User: The target is the cell division protein SepF from Actinomycetes.

Target sequence: MSSPVRLPAEQEPYREPAVEPSRTADINRIIFITPKTFNEARSIGENFRDGFPVIINLSFMEHDHARRVVDFASGLIFGLNGSIEKVDNGVFLLSPHNVRVTTEDKQRIAEGFYNQS

Starting minibinder sequence: PISIDFKKAREKFKKAKTVKEFMEVFQEQQDKIFDPVMYSDNPKADRLFKELLKVFKEEFKAFEARQ

The predicted pose of the binder on its target:
């Protein structure tokens, strides 16, 4: 019975609280939204709050509406400590604070939108 | 050429007294780079957008702390 349980395997259970763990997103769990109206921005927030990365394609929106969605998304990520980044012209990725989308997946996403035009 | 004066932006963020004022500063700075970020392959605009978001998060933490 006397296993060395006093050394809890020295896994990294002990980490400085200032560093949050991160994980790599599964591309199958990335939500793709092409909003046509601002009401569709609610879906962005709901999915992001649930911990899913969200791809927002603004390529079909008018300039002023696209700006409002980016403003909304930026405010949303600030409240949830996430991030937003451009992955292609008019295409943005919102990532939760503990989730990372790989460079390979970003490139795959950008190629998909490029081919749809 | 596009640019953002991040020293001036931080000063404006620090002067904001409400969340509304704070978000207005962010929107003002974003407007300077929105078009090239949105409609062109412009690595400088993309880098400025990333830096703006970083500054925004840093300044918001300070804003919350002084409330």
């Amino acid at each position: 019975m006397s296993s060395p349980v006093r050394l809890p395997a020295e896994q990294e259970p002990y980490r400085e609280p200032a560093v949050e763990p991160s994980r790599t997103a599964d591309i199958n769990r990335i939500i793709f939204i092409t909003p046509k109206t601002f009401n569709e921005a609610r879906s962005i927030g709901e999915n992001f709050r649930d911990g899913f990365p969200v791809i927002i394609n603004l390529s079909f929106m008018e300039h002023d509406h696209a700006r409002r969605v980016v403003d909304f998304a930026s405010g949303l990520i600030f409240g949830l400590n996430g991030s937003i980044e451009k992955v292609d012209n008019g295409v943005f990725l919102l990532s939760p604070h503990n989730v990372r989308v790989t460079t390979e997946d970003k490139q795959r996403i950008a190629e998909g939108f490029y081919n749809q035009s | 050429p596009i640019s953002i004066d991040f020293k001036k932006a931080r000063e404006k963020f620090k002067k904001a007294k409400t969340v509304k004022e704070f978000m207005e500063v962010f929107q003002e700075q974003q407007d300077k780079i929105f078009d090239p970020v949105m409609y062109s392959d412009n690595p400088k605009a993309d880098r400025l957008f990333k830096e703006l978001l970083k500054v925004f998060k840093e300044e918001f933490k300070a804003f919350e702390a002084r409330q």

Reply: All structures and binding effects discussed here are predicted, and none is measured.

User: What happens in the first step, binder Phe34 to Ser?

Reply: Computed binding goes down sharply. In the binder's second helix, Phe34 rests against target His63, Ala66, Arg67 and Val70. With serine there is no reliable model of the complex, probably because a small polar group cannot cover that helical surface. The starting design remains the template, the best design so far and the base for the next replacement.

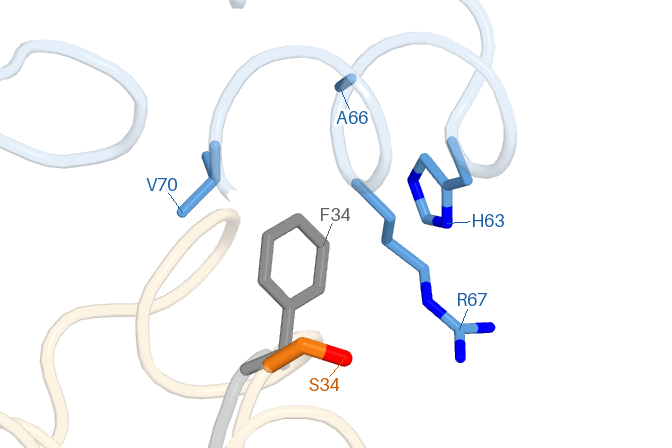
Binder Phe34 to Ser, with the old side chain gray, the new one orange, and target His63, Ala66, Arg67 and Val70 blue. Each close-up shows one of several predicted models, with close polar atoms joined by dashes; a bond that most other predictions lack is treated as absent in the text.

User: And Phe34 to Thr?

Reply: This variant is inferior by the score, so the template stands. Its placement on the target is also uncertain. Threonine has a methyl group that serine lacks, but presumably still offers too little nonpolar surface to stand in for the ring.

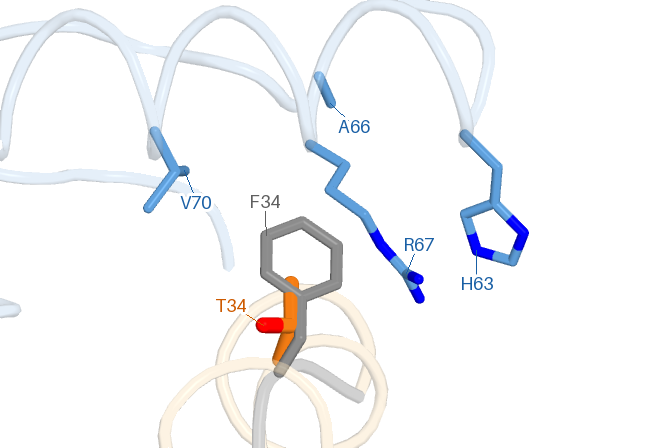
Binder Phe34 to Thr beside target His63, Ala66, Arg67 and Val70.

User: What does Asp35 to Pro do?

Reply: It sends computed binding far down and is dropped. Asp35, in the second helix, hydrogen-bonds to target His63, while the proline variant cannot be placed with confidence. Proline has neither a polar side chain nor a backbone amide hydrogen, so it may distort the helix as well as remove that bond.

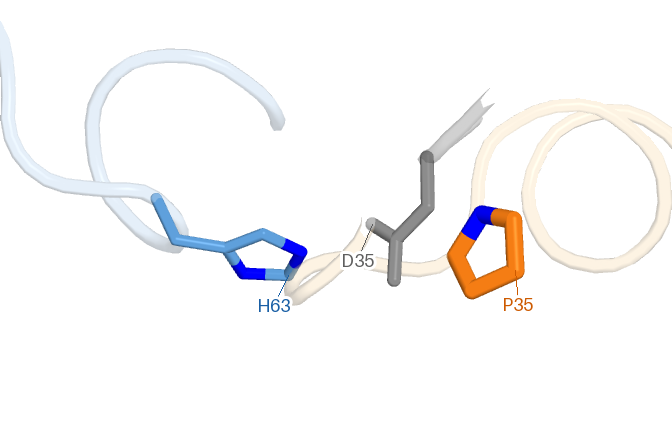
Binder Asp35 to Pro near target His63, with the variant laid onto the earlier design's pose.

User: How about Val37 to Glu?

Reply: By the score, it is far inferior, and valine stays. Val37, late in the second helix, touches target Phe92 and makes a backbone hydrogen bond to target Lys86. The variant's contacts are uncertain, but burying a charge against an aromatic ring is a plausible cost, even with a lysine nearby.

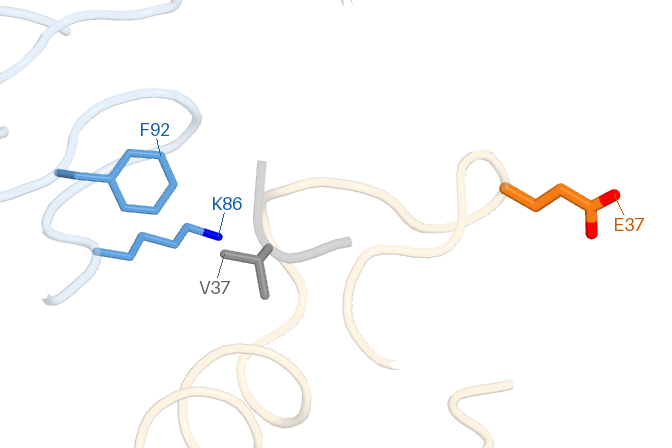
Binder Val37 to Glu near target Lys86 and Phe92, with the variant laid onto the earlier design's pose.

User: What comes of Gln27 to His?

Reply: Computed binding is about unchanged. Both side chains reach from the second helix to target Asp71, which suggests that either polar group can supply this contact. The template keeps glutamine.

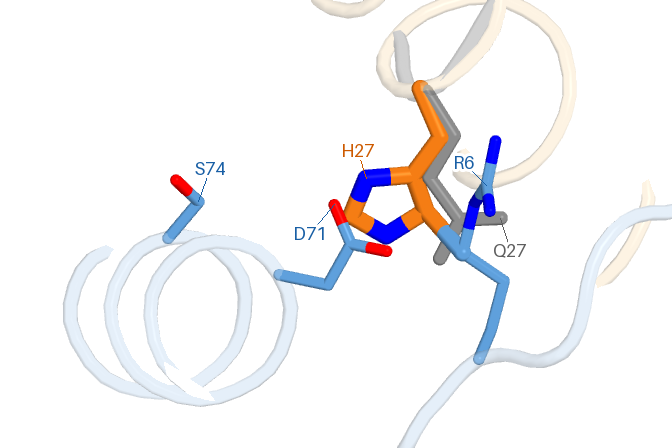
Binder Gln27 to His with target Arg6, Asp71 and Ser74, the old binder laid onto the new pose.

User: How does Phe34 to Tyr fare?

Reply: It is inferior by the score and is set aside. Tyrosine keeps the ring that lies against target His63, Ala66, Arg67 and Val70, yet no dependable arrangement of the complex emerges. Its hydroxyl may be hard to accommodate. Together with serine and threonine, this suggests a preference for a large, wholly nonpolar side chain.

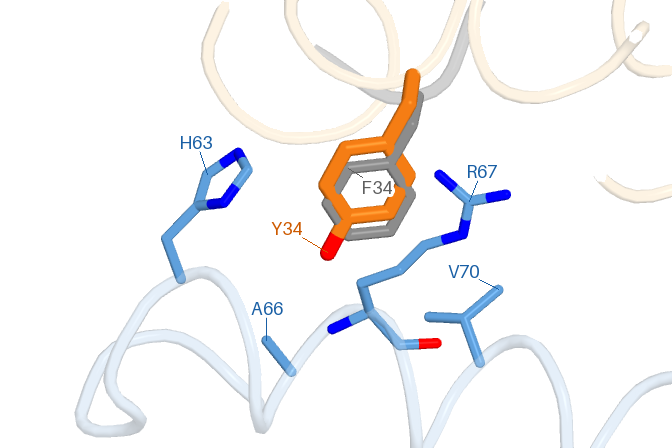
Binder Phe34 to Tyr among target His63, Ala66, Arg67 and Val70.

User: What about Phe60 to Val?

Reply: Computed binding goes up by a wide margin, and this variant becomes the template. Position 60, in the third helix, touches target Phe78 before and after. Binder Val19 and Phe22 now reach that ring too, and binder Phe49 gains contact with target Lys86. The smaller side chain may let Phe78 settle between the binder's second and third helices.

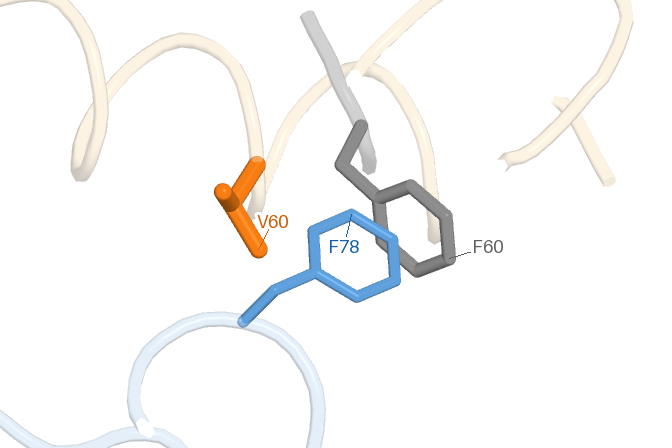
Binder Phe60 to Val next to target Phe78.

User: What is the effect of Tyr39 to Phe?

Reply: Computed binding goes down, so tyrosine stays at the end of the second helix. Either ring touches target His63, but binder Phe34 loses its contact with that histidine and binder Asp35 its hydrogen bond to it. At target Lys86, binder Val37 loses packing while binder Ser40 gains a backbone hydrogen bond. The tyrosine hydroxyl may help position this region indirectly.

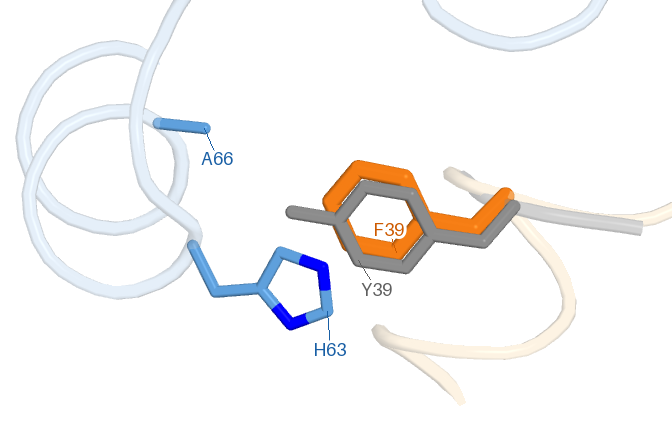
Binder Tyr39 to Phe with target His63 and Ala66.

User: And if the step is Phe56 to Leu?

Reply: The result is inferior by the score and is not carried forward. Phe56, in the third helix, lies against target Ile77 and Phe78, whereas leucine makes no lasting contact. Although also nonpolar, it seems to lack the reach needed here.

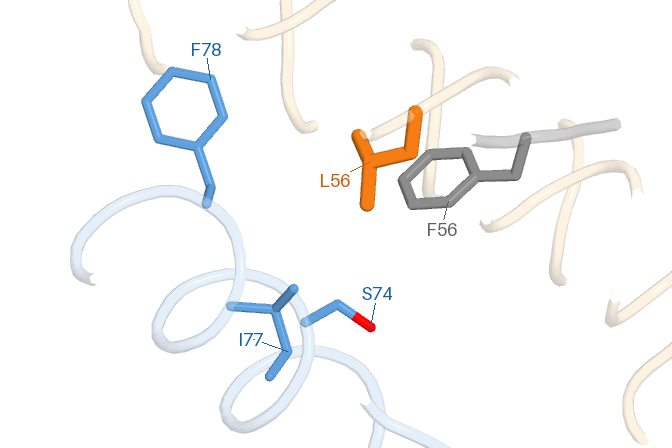
Binder Phe56 to Leu near target Ser74, Ile77 and Phe78.

User: What does Leu53 to Ile give?

Reply: A design far superior by the score, which becomes the template and retains Val60. Both isomers extend from the third helix to Ile84 on a target strand. Elsewhere, binder Ser40 gains a backbone hydrogen bond to target Lys86, and binder Val37 stops packing against that lysine. Branching closer to the backbone may fit the strand better, but the contacts do not explain so large a gain.

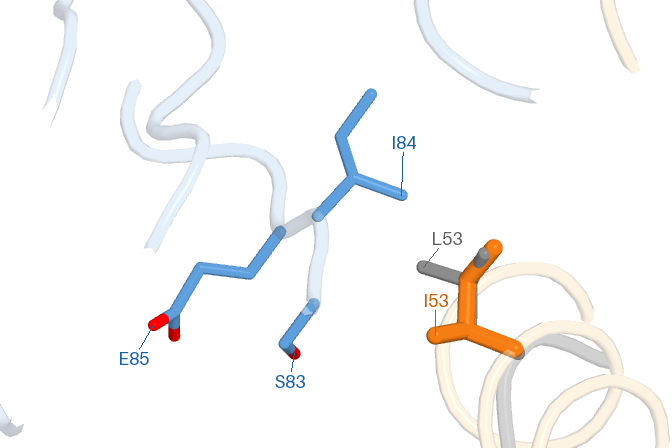
Binder Leu53 to Ile alongside target Ser83, Ile84 and Glu85.

User: On this template, what does Phe34 to Ser do?

Reply: Computed binding goes down, and phenylalanine is kept. Serine still touches target Arg67 but gives up His63, Ala66 and Val70. The salt bridge to Arg67 passes from binder Asp31 to binder Asp35, which loses its hydrogen bond to His63. Binder Gln30 picks up Val70, and binder Met38 trades packing at target Gly90 for Ala66. These shifts apparently cannot make up for the ring.

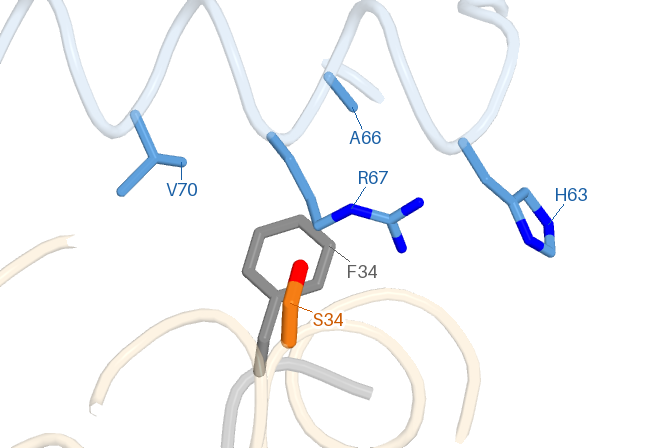
Binder Phe34 to Ser facing target His63, Ala66, Arg67 and Val70.

User: How does Lys57 to Ser turn out?

Reply: It is inferior to the template by the score, so lysine remains. Lys57, in the third helix, leans against target Ser83, while serine has no consistent partner. With no salt bridge involved, the lysine's length may matter more than its charge.

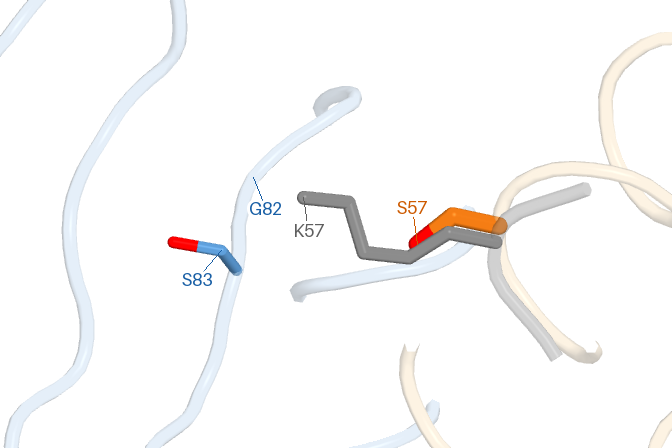
Binder Lys57 to Ser near target Gly82 and Ser83.

User: What follows from Phe49 to Val?

Reply: Computed binding goes down steeply, and the template is unchanged. From the third helix, Phe49 covers Glu85, Lys86 and Phe92 on the target's strands. The valine variant has no trustworthy docked model. A likely reason is that the short side chain leaves a gap where the ring spans neighboring strands.

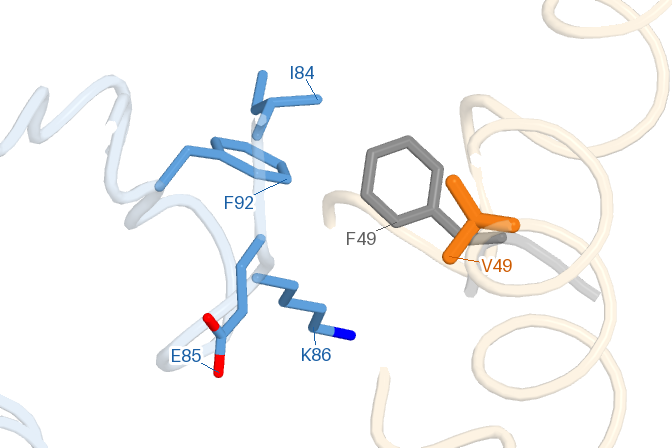
Binder Phe49 to Val with target Ile84, Glu85, Lys86 and Phe92.

User: And Met23 to Gly?

Reply: That replacement is far inferior by the score and is discarded. Met23, in the second helix, meets target Ser74 and Phe78, and glycine maintains neither contact. Glycine also favors helices poorly, so lost packing and a looser backbone may both contribute.

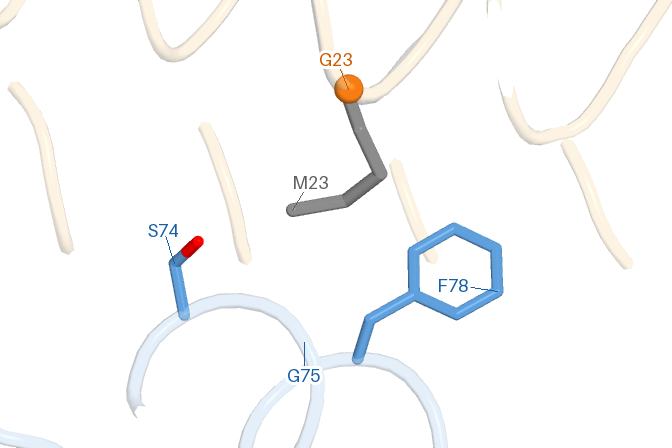
Binder Met23 to Gly beside target Ser74, Gly75 and Phe78.

User: What happens with Met38 to Tyr?

Reply: Computed binding goes down, so methionine stays. Near the end of the second helix, Met38 nestles among target Leu58, Gly90 and Phe92. Tyrosine keeps Leu58, Phe92 and the backbone-to-backbone hydrogen bond with Gly90, but its packing shifts from Gly90 to target Val70. A flexible chain may fit this spot better than a rigid ring.

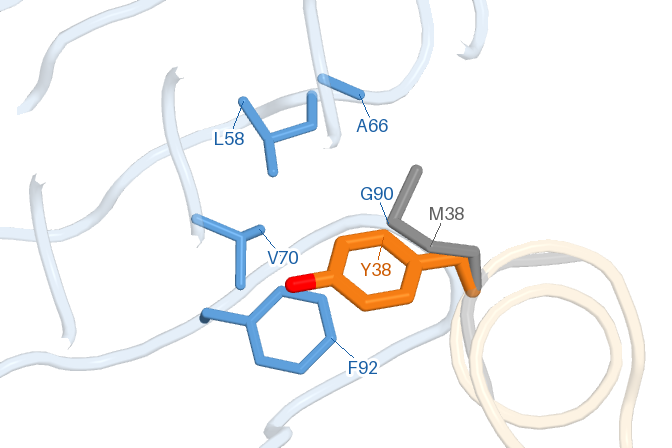
Binder Met38 to Tyr among target Leu58, Ala66, Val70, Gly90 and Phe92.

User: How about Pro1 to Asp?

Reply: The two designs are about level by the score. Neither residue at the binder's amino terminus has a persistent contact with the target, which probably explains the indifference. The template keeps proline.

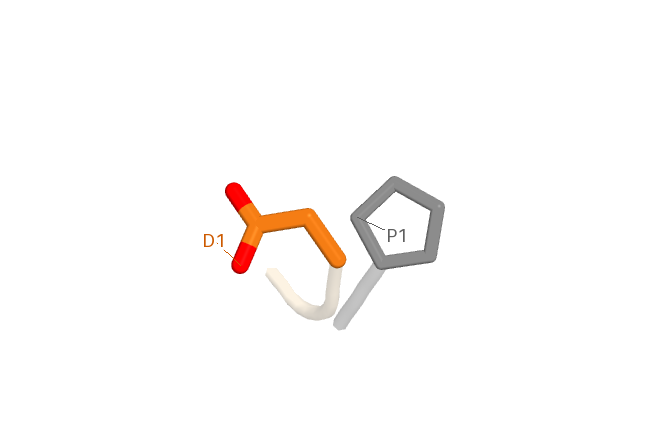
Binder Pro1 to Asp, with no target residue close enough to be drawn.

User: What does Gln30 to Leu do?

Reply: Computed binding goes up, and Leu30 joins Ile53 and Val60 in the template. Gln30, in the second helix, only grazes target Arg67, Val70 and Asp71 by this stage, whereas leucine sits against Arg67. The nonpolar stretch of an arginine side chain can suit leucine, and leucine's liking for helices may help too.

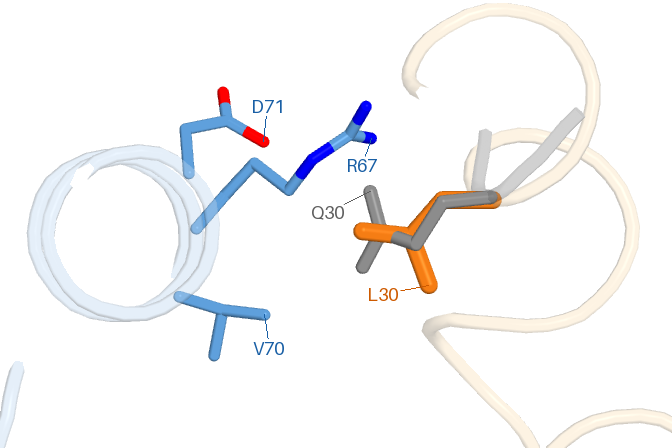
Binder Gln30 to Leu near target Arg67, Val70 and Asp71.

User: What is the outcome of Asp46 to Ala?

Reply: Computed binding holds about steady, and aspartate is retained. Asp46, in the third helix, touches target Lys86 and forms a salt bridge with it, and alanine does neither. The bridge may be worth little in competition with water, or alanine's helix preference may offset its loss.

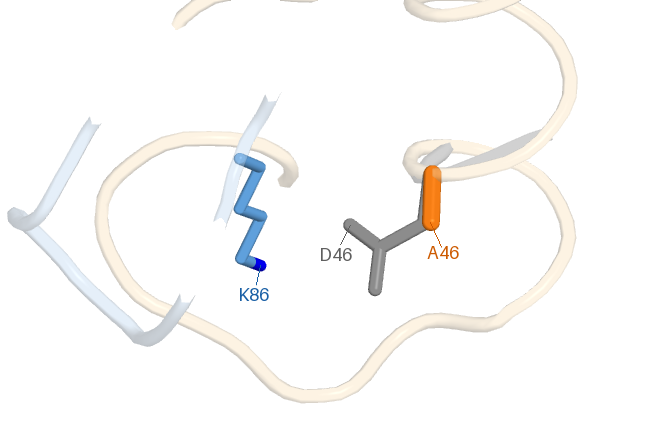
Binder Asp46 to Ala next to target Lys86.

User: And Asp35 to His?

Reply: It roughly ties with the template by the score and is not adopted. The hydrogen bond to target His63 gives way to a glancing contact, and binder Ser40 loses its backbone hydrogen bond to target Lys86. This tolerance suggests that proline's large penalty at position 35 owes more to backbone strain than to the missing bond, although the templates differ.

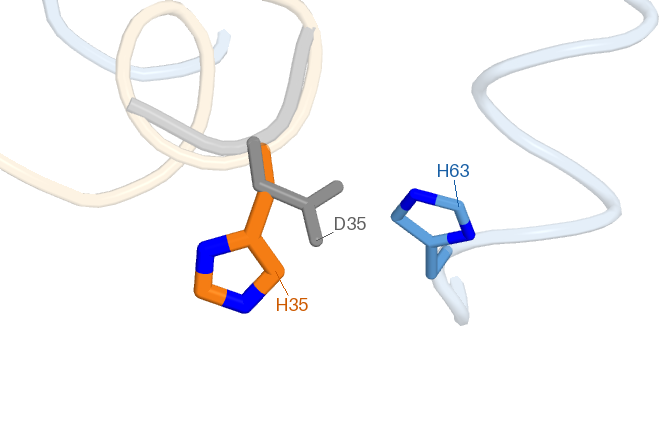
Binder Asp35 to His beside target His63.

User: Which design is best overall?

Reply: The template carrying Phe60 to Val, Leu53 to Ile and Gln30 to Leu. It is far superior to the start by the score, and its interface is predicted with confidence.

Its sequence: PISIDFKKAREKFKKAKTVKEFMEVFQEQLDKIFDPVMYSDNPKADRLFKELIKVFKEEVKAFEARQ

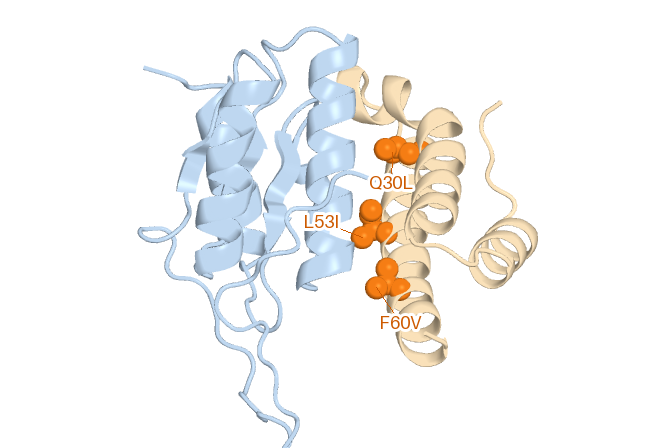
The whole final complex, with the target pale blue, the binder pale orange, and side chains that differ from the start as orange spheres.

User: What does this target want from a binder?

Reply: The predictions favor well-fitted nonpolar side chains over both its helical surface and its strands. Around target Phe78, they favor the reach of binder Met23 and Phe56 together with a compact valine at 60, with binder Val19, Phe22 and Phe63 completing the cluster. Near target His63 through Val70, they favor phenylalanine at binder position 34, leucine at 30 and tyrosine at 39.

Along the strands, the preferred binder residues are Val37, a flexible Met38 and an aromatic Phe49 around target Phe92, a branched Ile53 against target Ile84, and a long Lys57 beside target Ser83. Polar contacts from binder positions 27, 35 and 46 appear more negotiable, since each accepts a replacement with little change in computed binding.

The predictions argue against proline at binder position 35, glycine at 23, a negative charge at 37, hydroxyl-bearing residues at 34, tyrosine at 38, and shorter side chains at 49, 56 and 57. They favor fit over bulk, as the largest computed gains come from a smaller residue at 60 and an isomer at 53.